Q: What is the target, and what kind of site does it offer?

A: It is a pentatricopeptide repeat-containing protein from rosids, possibly just one domain of it. The site is a mostly helical surface near the start of the chain, where methionines, leucines and valines lie alongside polar and charged residues.

Q: Here is the target sequence: MGEIGFEVEGKMMSSLLRGLCIESWEEKDLVQDAYQVFEKMRERVSVIDHTSYSFVIRTLCVGRRTGEAMYHLVEMIGMGYVPRTITFNNVIQALCMEEKIGEALVVLVTMSENGKIPSRTSYDMLIKEFNQQGLLLGACNVYGAALKRGVVPHRIPTKTMVTKNKK

And here is the starting design, a 79-residue minibinder: NPELEETKRRVEEVKKRIEELVKEAQEIIKDPNQKTELAVIMLLFYEVVPEGNFSAKAELKSYKILLEFLKSLVKRARQ

Modelled complex:
Amino acid sequence: MGEIGFEVEGKMMSSLLRGLCIESWEEKDLVQDAYQVFEKMRERVSVIDHTSYSFVIRTLCVGRRTGEAMYHLVEMIGMGYVPRTITFNNVIQALCMEEKIGEALVVLVTMSENGKIPSRTSYDMLIKEFNQQGLLLGACNVYGAALKRGVVPHRIPTKTMVTKNKK
Amino acid sequence: NPELEETKRRVEEVKKRIEELVKEAQEIIKDPNQKTELAVIMLLFYEVVPEGNFSAKAELKSYKILLEFLKSLVKRARQ
């Protein structure tokens, strides 16, 4: 199959991936199927495009596979792509919902290094998680970072009135 | 499971339609670029999708997408 054939195959596989990814966002049973198409793309196509990375990273977040989402986010950046703001926010928010605050901070720093500003929702979720874990200094640092970026979070650094979890 | 069996039945229906259109495409396509498109569709249909361990729902979606590519190709080739 010549160079034109590889381009056509890449285009058609990208369409398969996008179709499965979109359905998986409403039906989590399809997350593994969509990821399997992405893995086959990596074997058959020399270069995975920016859109395919974005779709699979969101799919992995929906499927609660945040470790793999982070891996492919880093891989995407290592290839010279600049992830979209929404992609970074998807990963931060998924990590926060899993109470993985350290990893969420790593993604936040990476997002800033790539010239993107986190959403207010992402800052709010981070501050909420720091407050719930009793890590006031961390909450303050995130709040200050948001203000430096022109974002005013709805949540403020505070001591939690009721301690629910120390994980 | 009635829903699973219905999905599998729909998969076989779509596969049969793809096979019919592939035969027509092989007879009518002369353009080298269209031959390349057909070859890629056949690769995905006969090798890539079957080699995947897809659920019935994912197979159905994948074959429907391939069918749409093939329908578009055949329509262009008929003109």
């Amino acid at each position: 199959m010549g160079e034109i054939g590889f381009e056509v195959e890449g285009k058609m596989m990208s369409s398969l991936l996008r179709g499965l990814c979109i359905e998986s966002w409403e039906e989590k049973d399809l997350v593994q199927d969509a990821y399997q198409v992405f893995e086959k793309m990596r074997e058959r196509v020399s270069v995975i495009d920016h859109t395919s990375y974005s779709f699979v990273i969101r799919t992995l977040c929906v499927g609660r596979r945040t470790g793999e989402a982070m891996y492919h986010l880093v891989e995407m950046i290592g290839m010279g792509y600049v992830p979209r703001t929404i992609t970074f926010n998807n990963v931060i928010q998924a990590l926060c919902m899993e109470e993985k605050i350290g990893e969420a901070l790593v993604v936040l720093v990476t997002m800033s290094e790539n010239g993107k500003i986190p959403s207010r929702t992402s800052y709010d979720m981070l501050i909420k998680e720091f407050n719930q874990q009793g890590l006031l200094l961390g909450a303050c640092n995130v709040y200050g970072a948001a203000l430096k970026r022109g974002v005013v979070p709805h949540r403020i650094p505070t001591k939690t009135m009721v301690t629910k979890n120390k994980k | 499971n009635p829903e699973l069996e219905e999905t599998k039945r729909r998969v076989e229906e779509v596969k049969k339609r793809i096979e019919e259109l592939v035969k027509e495409a092989q007879e009518i396509i002369k353009d080298p670029n269209q031959k390349t498109e057909l070859a890629v569709i056949m690769l995905l249909f006969y090798e890539v999708v079957p080699e995947g361990n897809f659920s019935a729902k994912a197979e159905l979606k994948s074959y429907k997408i391939l069918l749409e590519f093939l329908k578009s190709l055949v329509k262009r080739a008929r003109q």

How are changes to the binder judged?

A: Each candidate is compared with the template, the best design so far. All structures and outcomes here come from computation, and none from measurement.

Q: Is E37D bad news for binding?

A: Yes, it is predicted to be very bad news. Binder E37, in helix 2, only grazes target V8 and M12. The shorter aspartate keeps the charge and rests against M12, but binder N53 loses its backbone hydrogen bond to target Q36, and binder F54 loses its packing there too. The cost may lie in those distant losses.

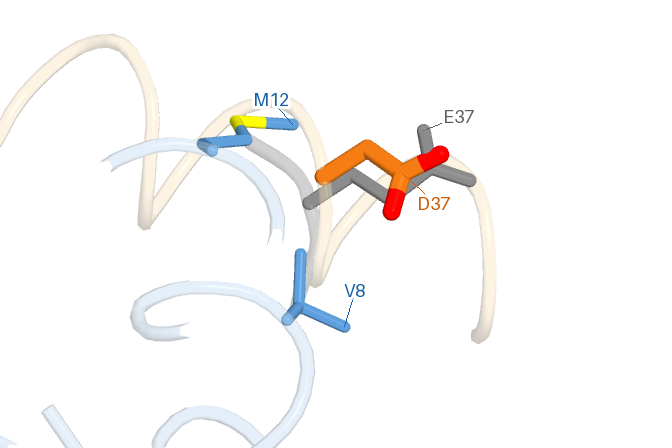
Binder change E37D beside target V8 and M12, with the old side chain gray, the new one orange and target residues blue. Here and below, any dashes link polar atoms that lie close in one sampled model; the text goes by what most predictions agree on, which may be fewer bonds.

Q: Does N53Y hurt or help?

A: It hurts predicted binding badly. Binder N53 sits in the loop between helices 2 and 3. Tyrosine gives up the backbone hydrogen bond to target Q36 and merely brushes target D33 and Q36, while binder F54 also comes off Q36. Asparagine readily adopts turn geometries, which may be what this loop needs.

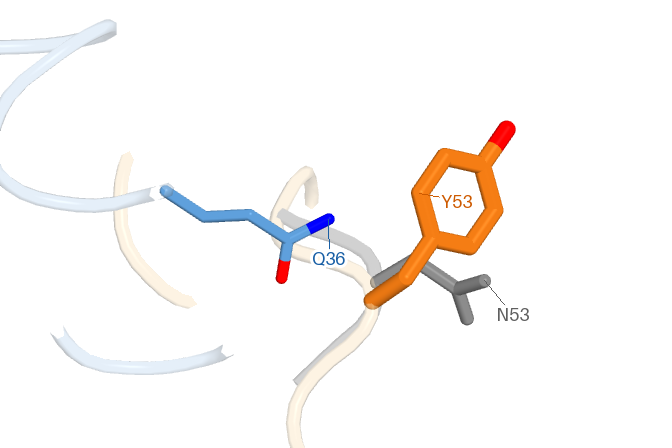
Binder change N53Y with target Q36.

Q: Quick check on F69A: gain, loss, or wash?

A: A large predicted loss. Binder F69, in helix 3, lies against target M12 and S15. Alanine keeps only M12, and binder I41 loses its own contact with that methionine. A methyl group probably cannot fill the space the ring occupies.

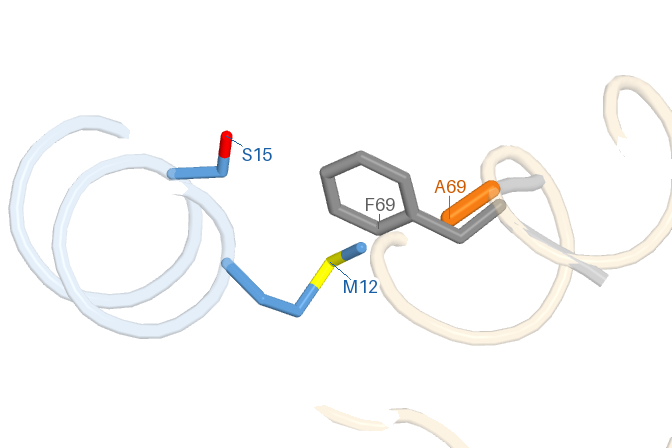
Binder change F69A beside target M12 and S15.

Q: Does E37I gain or lose affinity compared with the template?

A: It is expected to lose a great deal. Isoleucine turns the glutamate's glancing contact with target V8 into hydrophobic packing, but the bond from binder N53 to target Q36 disappears again. Since aspartate also fares poorly, glutamate's length and charge may both matter, though its sparse contacts don't show why.

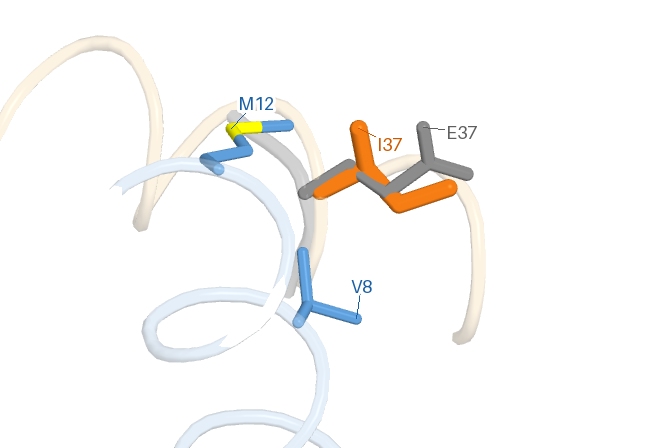
Binder change I37 in place of E37, near target V8 and M12.

Q: Does I65F improve binding, or is it a liability?

A: It is a serious liability in the predictions. Binder I65, in helix 3, sits against target S15 and L16, whereas phenylalanine meets L16 and G19. Binder N53, K61 and L66 lose their contacts with target Q36, G19 and L16, respectively. The rigid ring seems to disturb the fit well beyond its own position.

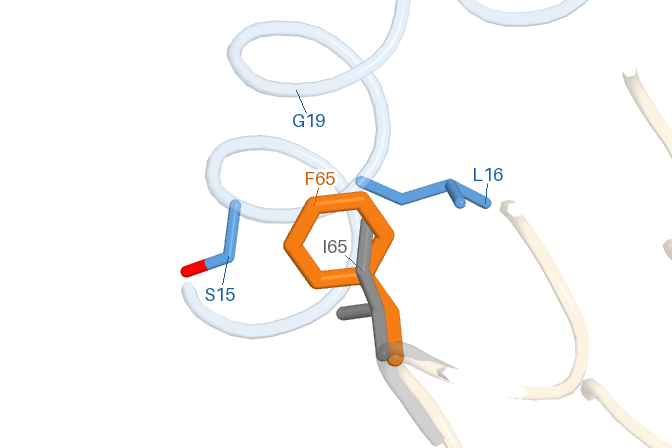
Binder change I65F with target S15, L16 and G19.

Q: Would E51I be bad news for the binder?

A: Yes, modelled binding is far worse. Both side chains, at the end of helix 2, only skim target K40, and binder N53 and F54 lose their hold on target Q36. Removing a negative charge near a lysine could cost some attraction even without a salt bridge.

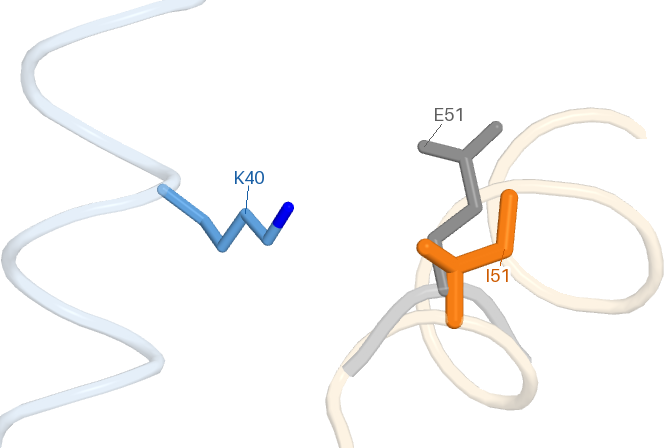
Binder change E51I near target K40.

Q: Say whether F69S hurts or helps.

A: It hurts, with a steep drop in predicted binding. Where phenylalanine covers target M12 and S15, the small, polar serine hardly reaches M12. Binder L43, K57 and L66 also stop packing against target R44, E27 and L16, respectively. Together with alanine, this suggests that the position needs hydrophobic bulk.

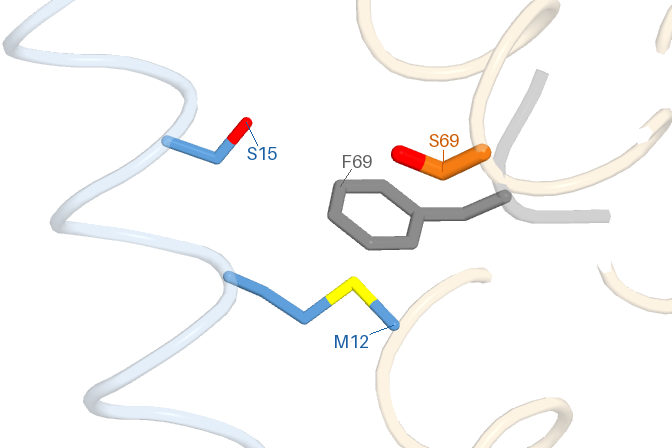
Binder change F69S with target M12 and S15.

Q: Is A58H a gain, a loss, or a wash?

A: A large computed loss. Binder A58, early in helix 3, tucks against target D33. The histidine cannot be placed with confidence, so its contacts are unknown. Too little room for a ring is a plausible explanation, but an unconfirmed one.

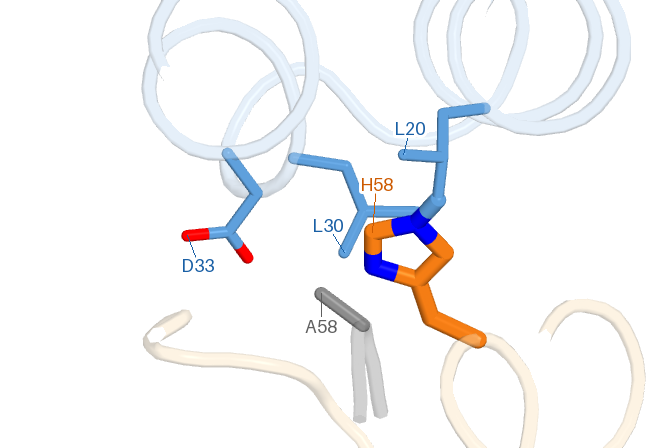
Binder change A58H among target L20, L30 and D33.

Q: Does the F54M candidate gain or lose affinity?

A: It loses predicted affinity. From the binder's loop, F54 presses against target D33, Q36 and V37, while methionine only brushes target L20, D33 and V37. Binder V48 picks up target K40, but binder N53 loses its bond to target Q36. A flat ring probably seats this loop better than a flexible chain does.

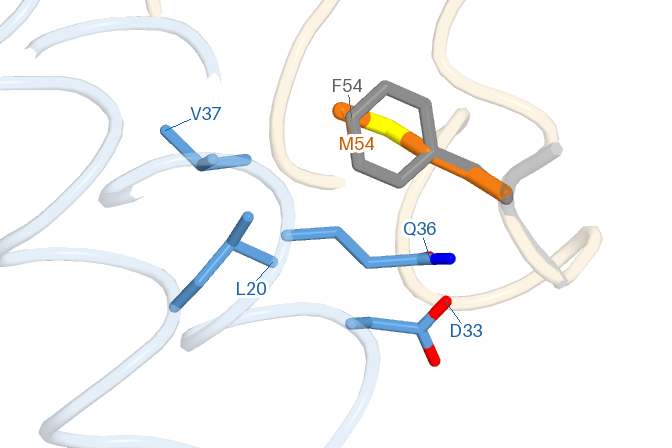
Binder change F54M with target L20, D33, Q36 and V37.

Q: Is V49I an improvement or a liability?

A: It improves predicted binding, and this candidate becomes the template. Neither residue at this helix 2 position keeps a steady contact with the target, and binder L43 and L66 actually lose packing against target R44 and L16, respectively. The contacts don't explain the gain, though the extra carbon might improve packing within the binder.

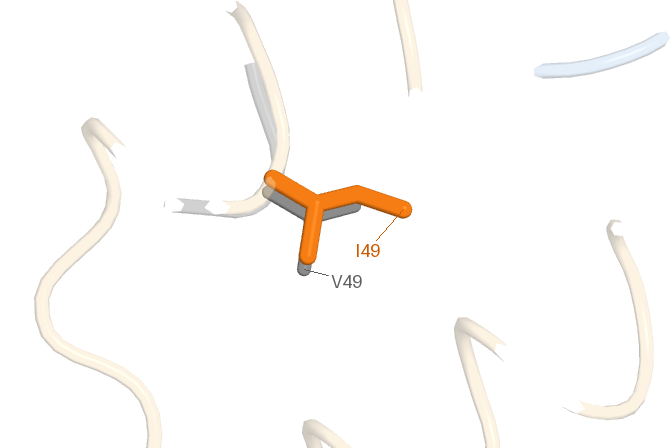
Binder change V49I, with no target residue close enough to be drawn.

Q: Is S62Y bad news for this template?

A: Yes, computed binding falls sharply. Binder S62, in helix 3, just reaches target L16 and L20. Tyrosine packs against both and adds target V37, while binder I65 loses target S15. More contact need not mean a better fit: the ring may be too bulky, or its hydroxyl ill suited to this hydrophobic patch.

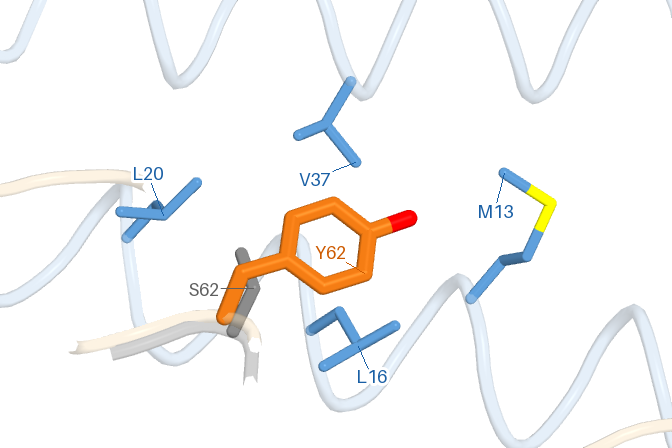
Binder change S62Y among target M13, L16, L20 and V37.

Q: Does L43W help binding or hurt it?

A: It is predicted to hurt. In this template, binder L43 in helix 2 lightly touches target M1, E9 and R44. Tryptophan lies against target E9, M13 and R44, but binder V48 loses its contact with R44. The large ring may win its place at that neighbor's expense.

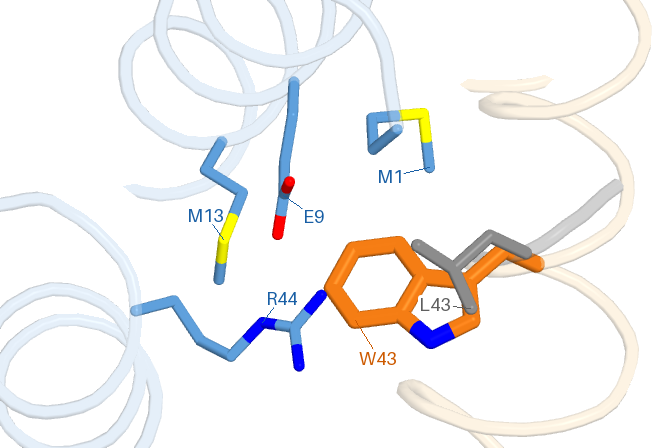
Binder change L43W with target M1, E9, M13 and R44.

Q: And E51W: gain, loss, or wash?

A: A heavy loss in modelled binding. Like glutamate, tryptophan only grazes target K40, and binder L43 even regains packing against target R44, so the contacts don't account for it. Isoleucine and tryptophan both remove the negative charge, which hints that the charge is useful here.

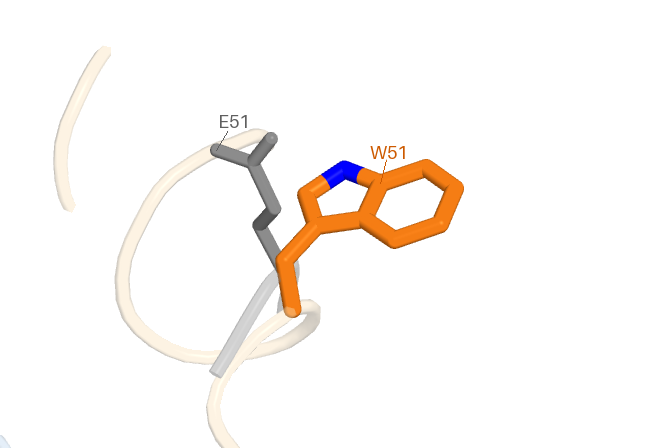
Binder change E51W, with no target residue near enough to be shown.

Q: Does S62L gain or lose affinity relative to the template?

A: It gains predicted affinity, and joins V49I in the new template. Leucine turns serine's faint contacts with target L16 and L20 into packing and also reaches target V37, while binder I65 loses target S15. Tyrosine makes the same exchanges with the opposite outcome, so the difference probably lies in leucine's smaller, wholly nonpolar side chain.

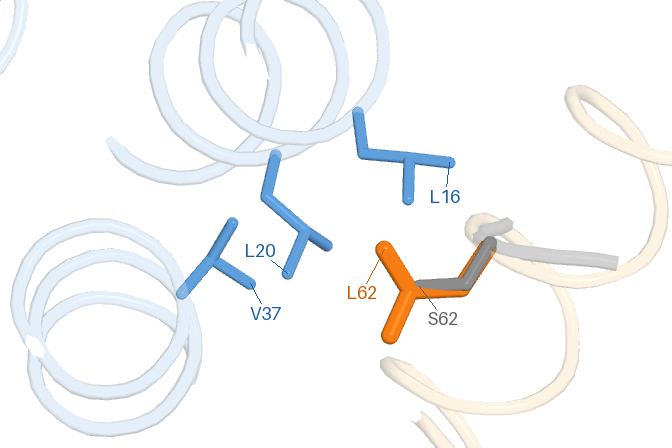
Binder change S62L with target L16, L20 and V37.

Q: Does V14A improve binding, or set it back?

A: Neither; it is neutral in the predictions, and the template stays. Binder V14 is in helix 1 and has no lasting contact with the target, nor does alanine. Trimming it appears to matter little to the interface.

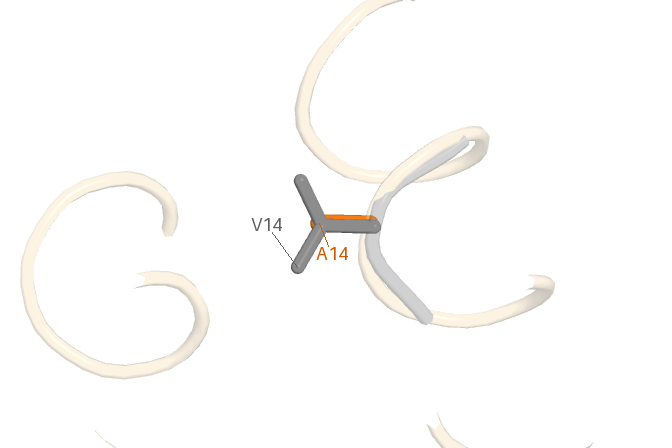
Binder change V14A, with no target residue close enough to appear.

Q: Is I65M bad news?

A: No, neither good nor bad for expected binding, so it is not kept. Binder I65 now rests on target L16 alone. Methionine adds target G19, and binder F69 gains target L16. Phenylalanine reaches the same pair from position 65 in the starting design, so methionine's flexibility may be why it is tolerated, although the templates differ.

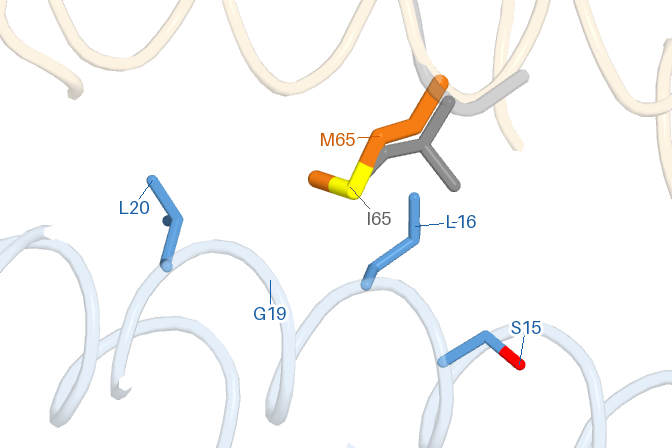
Binder change I65M beside target S15, L16, G19 and L20.

Q: Say whether L43S helps or hurts.

A: Neither; predicted binding is about the same, and leucine stays. In the current template, binder L43 leans on target R44. Serine forms a hydrogen bond to that arginine instead, and binder I65 regains target S15. Arginine has both a hydrocarbon stem and a polar tip, so one kind of contact may stand in for the other.

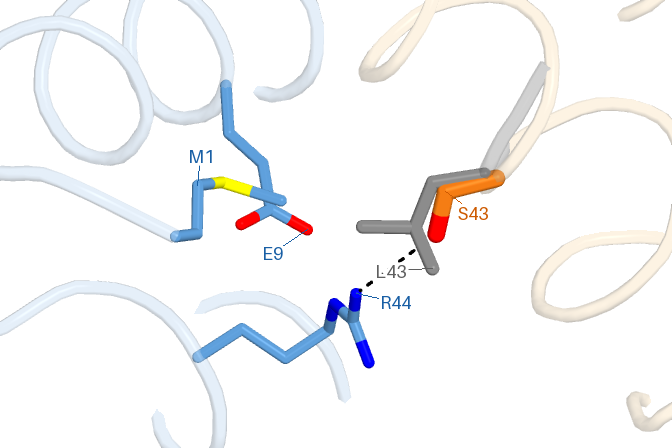
Binder change L43S with target M1, E9 and R44.

Q: Which design comes out best overall?

A: V49I+S62L, which has far better predicted binding than the starting design and a confidently modelled interface.

Its sequence is: NPELEETKRRVEEVKKRIEELVKEAQEIIKDPNQKTELAVIMLLFYEVIPEGNFSAKAELKLYKILLEFLKSLVKRARQ

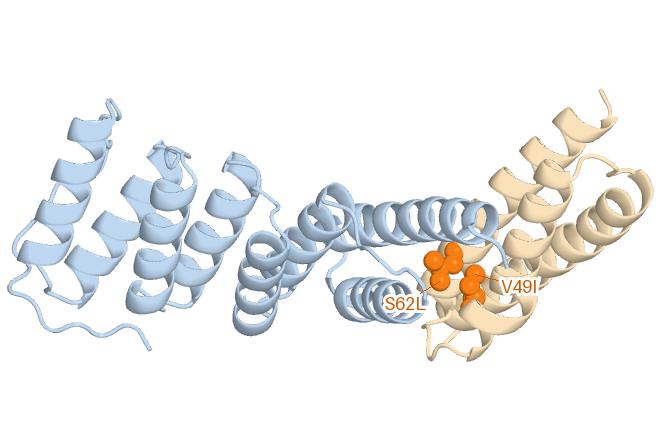
The whole final complex, with the target pale blue, the binder pale orange and the side chains changed by V49I+S62L as orange spheres.

Q: What does this target want from a binder?

A: The predictions favor a hydrophobic center with carefully sized side chains. Binder V40, I41, L44 and F69 gather around target M12, and position 69 does much better with its ring than with a small residue. Binder position 62 favors leucine against target L16, L20 and V37. Binder position 65 takes isoleucine or methionine against target L16, and isoleucine is preferred to valine at binder position 49, apparently for indirect reasons.

Beside that center, they favor keeping the loop and its polar contacts. Binder N53 makes a backbone hydrogen bond to target Q36, and every candidate seen to lose it fares worse. Binder F54 covers target D33, Q36, V37 and K40. Binder S55 hydrogen bonds to target D33, while binder K57 and K61 form salt bridges with target E27 and E23, though no candidate tests those three positions. Facing target R44, binder position 43 accepts leucine or serine.

The predictions argue against putting rings at binder positions 43, 53, 58, 62 and 65, and against giving up those at 54 and 69. They also favor leaving binder E37 and E51 in place, however little those glutamates seem to touch the target.